Biochemist: The target is cofilin from Schizosaccharomyces pombe: MSFSGVKVSPECLEAFQELKLGKSLRYVVFKMNDTKTEIVVEKKSTDKDFDTFLGDLPEKDCRYAIYDFEFNLGEGVRNKIIFISWSPDVAPIKSKMVYSSSKDTLRRAFTGIGTDIQATDFSEVAYETVLEKVTRK

The starting minibinder is: SELEKEIGEFEIFLVAFLNPDYPEKEKKEAEAKMMARLFKKNPGLLERLKKAAKGSKEEQQKGMEDFFRTFWAMFDELEKKLNEYKKKYAQ

Structural biologist: All structures and binding effects here are computed, not measured.

Biochemist: What does E65->T + E79->W do to the binder?

Structural biologist: In binder helix 4, E65 grazes target G5 and K7, and E79 grazes target I93. The variant ranks lower than the start, which remains our template, the best design so far. No reliable pose emerges, so contacts cannot explain why.

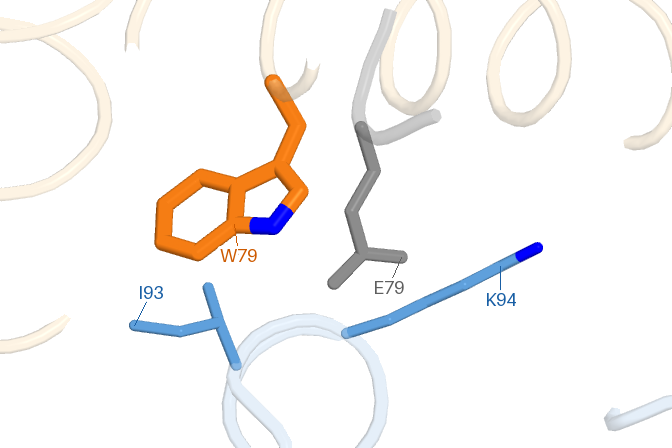
E79->W near target I93 and K94, with the old side chain gray, the new one orange and target residues blue. Dashes in these pictures mark polar contacts in a single prediction; the text counts only contacts that most of the models share.

Biochemist: And F17->N + F68->I?

Structural biologist: F17, in helix 1, rests on target M97; F68, in helix 4, covers target F3, S4 and G5. The pair is predicted to boost binding greatly and becomes the template. N17 touches target F3 and M97 and forms a backbone hydrogen bond with S100, while I68 keeps S4 and G5. Smaller side chains may let the helices settle closer, though neither swap is isolated.

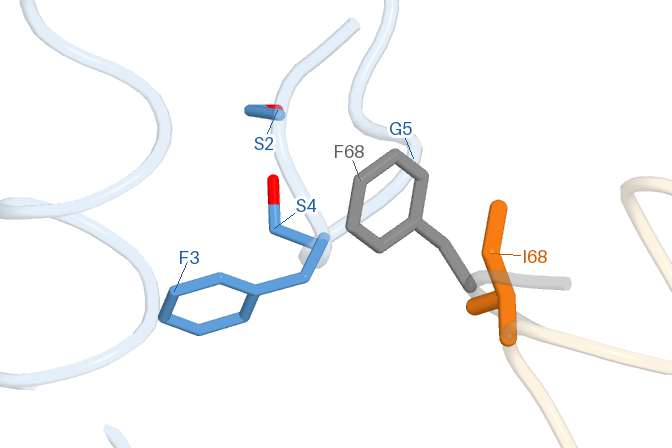
F68->I beside target S2, F3, S4 and G5.

Biochemist: What about D66->E + F67->M + E79->Y, in helix 4?

Structural biologist: D66 and F67 have no stable target contact, and E79 skims target I93. This is expected to reduce affinity, so the template stays. M67 reaches target F3, Y79 meets I93, and E66 remains unengaged. Binder I68 trades target S4 for V6, suggesting a shifted fit, but the cause is unclear.

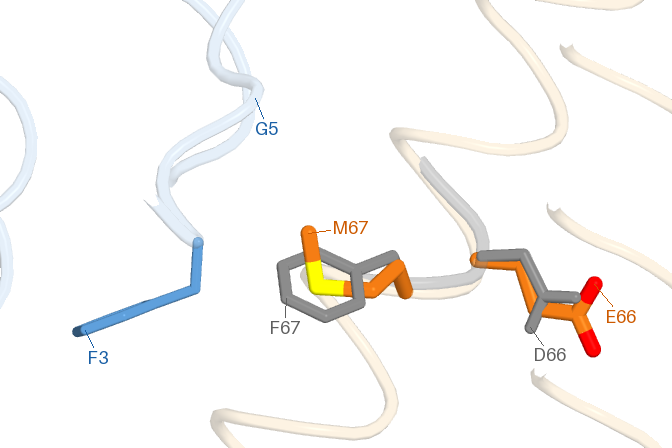
F67->M + D66->E near target F3 and G5, with the old binder overlaid on the new pose.

Biochemist: Suppose it is M64->Q + F67->M + E79->Y?

Structural biologist: M64, also in helix 4, only brushes target M1. Predicted binding is essentially unchanged, and the template stands. Q64 has no lasting partner, while M67 meets target M1 and Y79 meets I93. Added contacts alone apparently need not help.

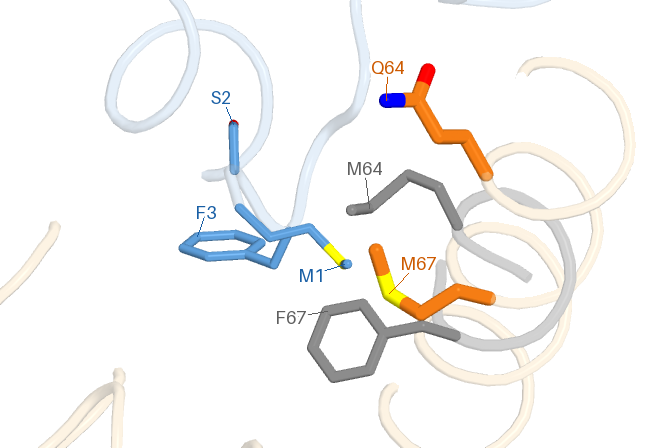
F67->M + M64->Q near target M1, S2 and F3.

Biochemist: How does F71->M + F75->Q fare?

Structural biologist: From helix 4, F71 presses on target F3, and F75 on target K94 and M97. The variant ranks far lower and is dropped. It cannot be placed with confidence; plausibly one or both rings supply essential nonpolar surface.

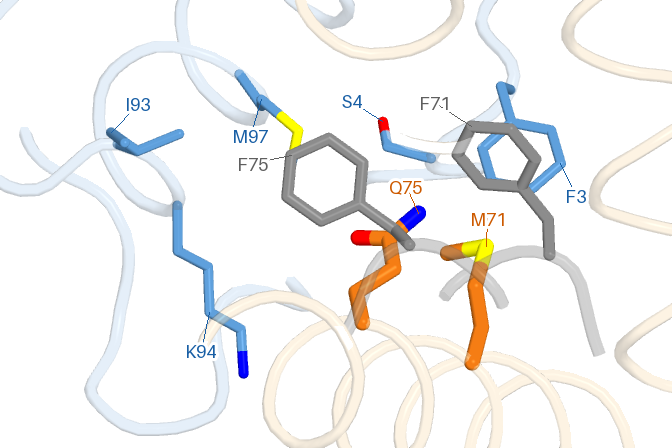
F75->Q + F71->M with target F3, S4, I93, K94 and M97.

Biochemist: And N17->W + F75->Q?

Structural biologist: N17 touches target F3 and M97 and bonds to S100; F75 covers target K94 and M97. The swaps are predicted to diminish binding sharply and are discarded. Again the pose is uncertain. The shared F75->Q is a suspect, although tryptophan could also crowd position 17.

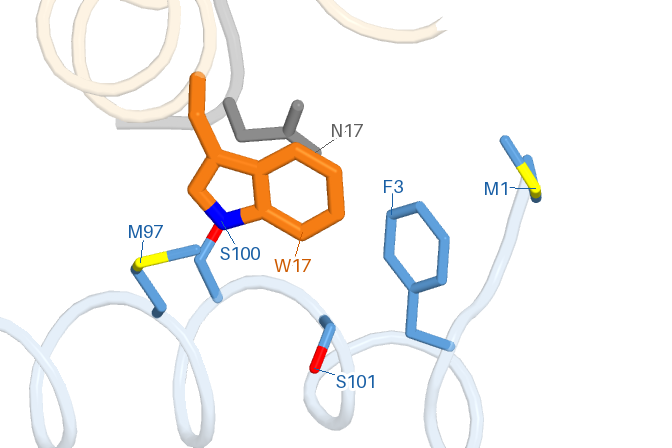
N17->W among target M1, F3, M97, S100 and S101.

Biochemist: What happens with L14->F + P20->T?

Structural biologist: L14, in helix 1, lies against target I93 and M97, and loop residue P20 just reaches target Q118. This ranks far lower, leaving the template intact. Without a trustworthy pose, I can only suggest that the ring is too bulky or the loop needs proline's rigidity.

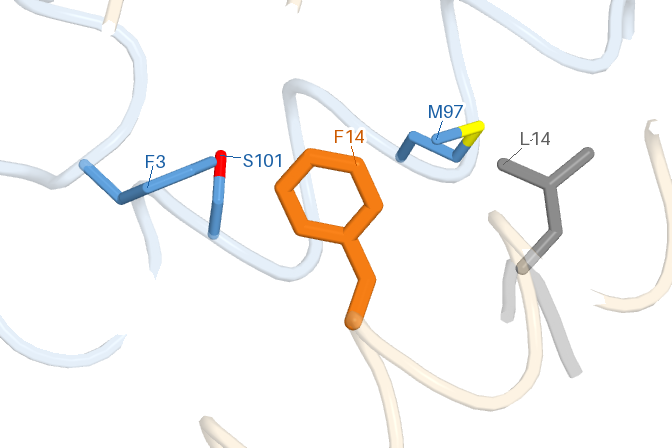
L14->F near target F3, M97 and S101, with the old binder overlaid on the new pose.

Biochemist: How about L14->I + M64->Q + E79->Y?

Structural biologist: L14 contacts target I93 and M97, while M64 and E79 lightly touch target M1 and I93, respectively. The trio is expected to enhance affinity slightly and becomes the template. I14 keeps only M97, Q64 settles on M1, and Y79 on I93. Binder F75 also gains target I93, and binder D76 packs against K94. Tyrosine may suit nonpolar I93 better than glutamate does, but it also appears in variants that bring no gain, so the combination seems to matter.

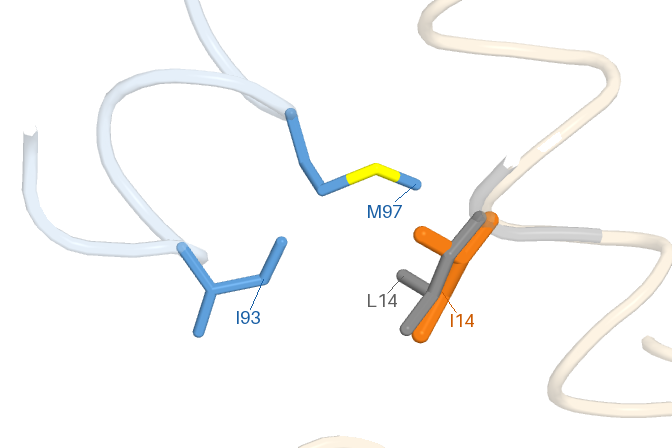
L14->I beside target I93 and M97.

Biochemist: What of N17->F + R37->S + T70->V?

Structural biologist: N17 holds its bond to target S100 alongside F3 and M97; R37 in helix 2 and T70 in helix 4 lack steady target partners. The variant ranks far lower and is set aside. F17 touches target F3, M97 and S101 without that bond, while S37 and V70 stay unengaged. The ring may disturb the local backbone fit, though the other swaps could affect the binder's fold.

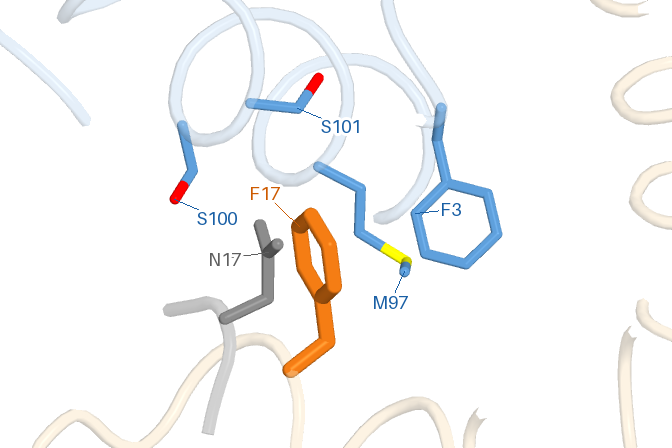
N17->F with target F3, M97, S100 and S101.

Biochemist: And P20->E + F75->I?

Structural biologist: P20 now rests on target Q118, and F75 spans target I93, K94 and M97. These swaps are expected to reduce affinity greatly, so neither is kept. E20 retains Q118 and adds a salt bridge to target K103, but I75 has no stable contact. Isoleucine probably lacks the ring's reach, and the new charge pair apparently cannot compensate.

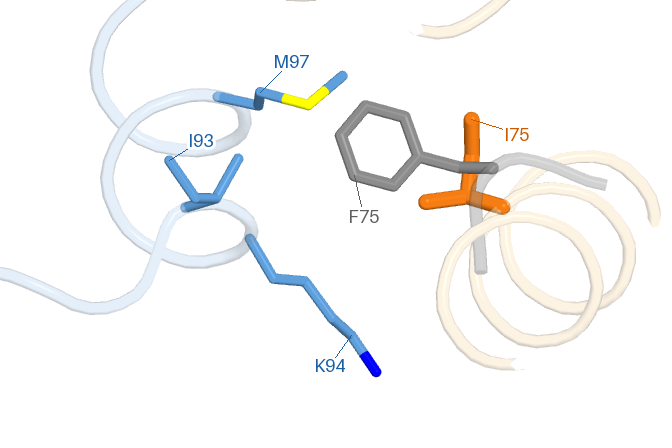
F75->I opposite target I93, K94 and M97.

Biochemist: What does Q64->L + Y79->I give?

Structural biologist: Q64 sits on target M1, and Y79 on target I93. The pair is predicted to diminish binding, and the template holds. L64 merely skims target G5. I79 still meets I93, but binder F75 loses it, so these aliphatic replacements may unsettle neighboring packing.

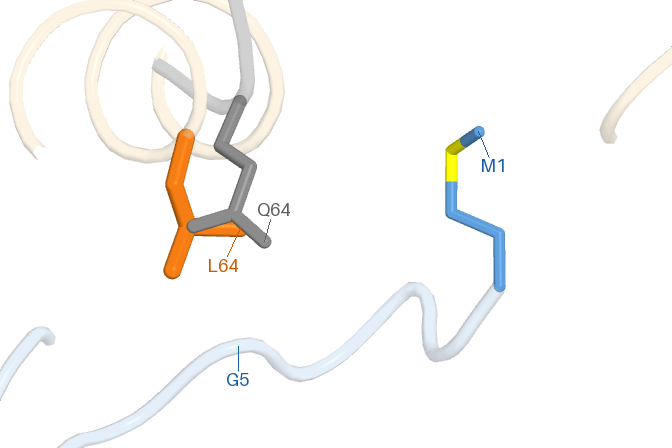
Q64->L near target M1 and G5.

Biochemist: And N17->K + I68->L?

Structural biologist: N17 engages target F3, M97 and S100, and I68 lies over target S4 and G5. The variant ranks about level and is not adopted. K17 touches target M97 and S101 and preserves the S100 bond, while L68 moves to target T37. A backbone bond needs no particular side chain, which may be why flexible lysine is tolerated.

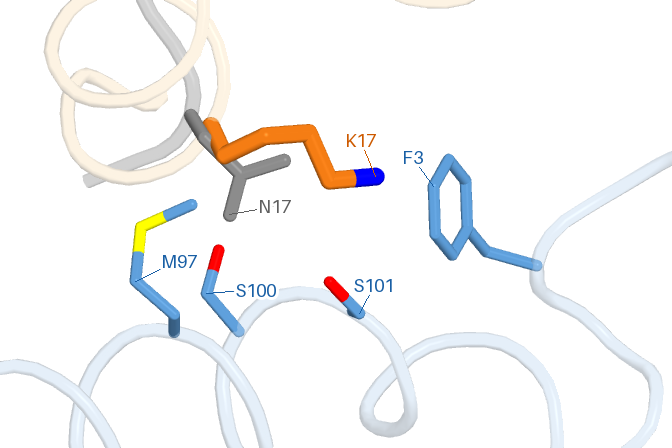
N17->K beside target F3, M97, S100 and S101.

Biochemist: What about N17->Q + Y79->I?

Structural biologist: N17 has those same partners, and Y79 covers target I93. This ranks lower, so the template remains. Q17 and I79 preserve those contacts, but binder F75 loses target I93 and binder Q64 loses M1. Both variants containing Y79->I fall behind, which implicates that swap without isolating it.

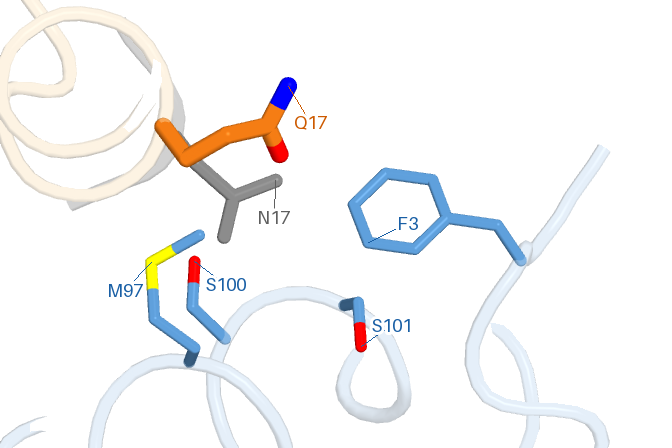
N17->Q near target F3, M97, S100 and S101.

Biochemist: How does M34->Q + R69->I do?

Structural biologist: Neither M34 in helix 2 nor R69 in helix 4 contacts the target consistently. The pair is predicted to boost binding and becomes the template. Q34 stays unengaged, but I69 nestles against target loop residues T35 and T37, whose methyl groups plausibly suit a compact nonpolar partner. Binder E31 and M35 also gain target F3, and binder Q64 hydrogen-bonds to the target S2 backbone. Either swap could contribute.

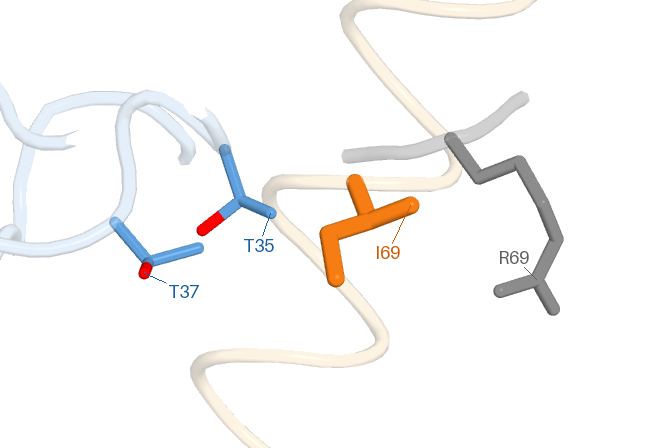
R69->I beside target T35 and T37.

Biochemist: Which design is best overall?

Structural biologist: That one, which ranks far higher than the start and carries L14->I + F17->N + M34->Q + M64->Q + F68->I + R69->I + E79->Y: SELEKEIGEFEIFIVANLNPDYPEKEKKEAEAKQMARLFKKNPGLLERLKKAAKGSKEEQQKGQEDFIITFWAMFDELYKKLNEYKKKYAQ

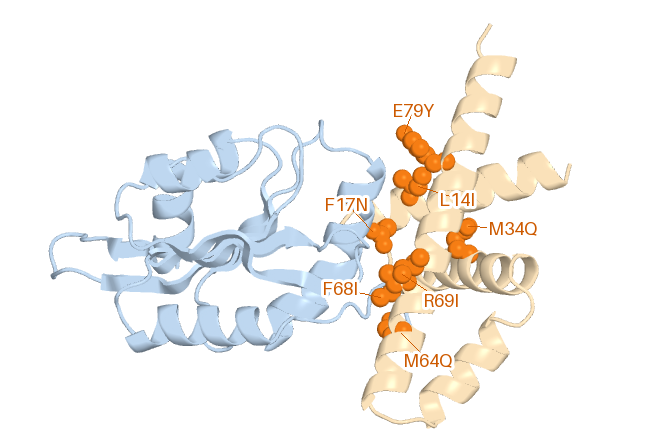
The final complex, with the target pale blue, the binder pale orange and side chains changed from the start as orange spheres.

Biochemist: So what does this target want from a binder?

Structural biologist: The predictions favor nonpolar cover for the target's helical patch at I93, K94, M97 and V98. Binder aromatics F13, W72, F75 and Y79 provide it with I14 and L18, while D76 forms a salt bridge to target K94. At binder position 17, they favor a polar, nonaromatic residue such as asparagine, compatible with the backbone bond to target S100.

On the target's loops, F3 is surrounded by binder side chains including I68, F71 and W72. Binder Q64 offers an amide to the backbone of target S2 and G5, and isoleucines at binder 68 and 69 meet the threonine patch.

The predictions argue against losing the rings at binder 75 or 79, and possibly 71, or putting aromatics at 14 or 17. Because the swaps come in groups, each of these preferences remains an inference.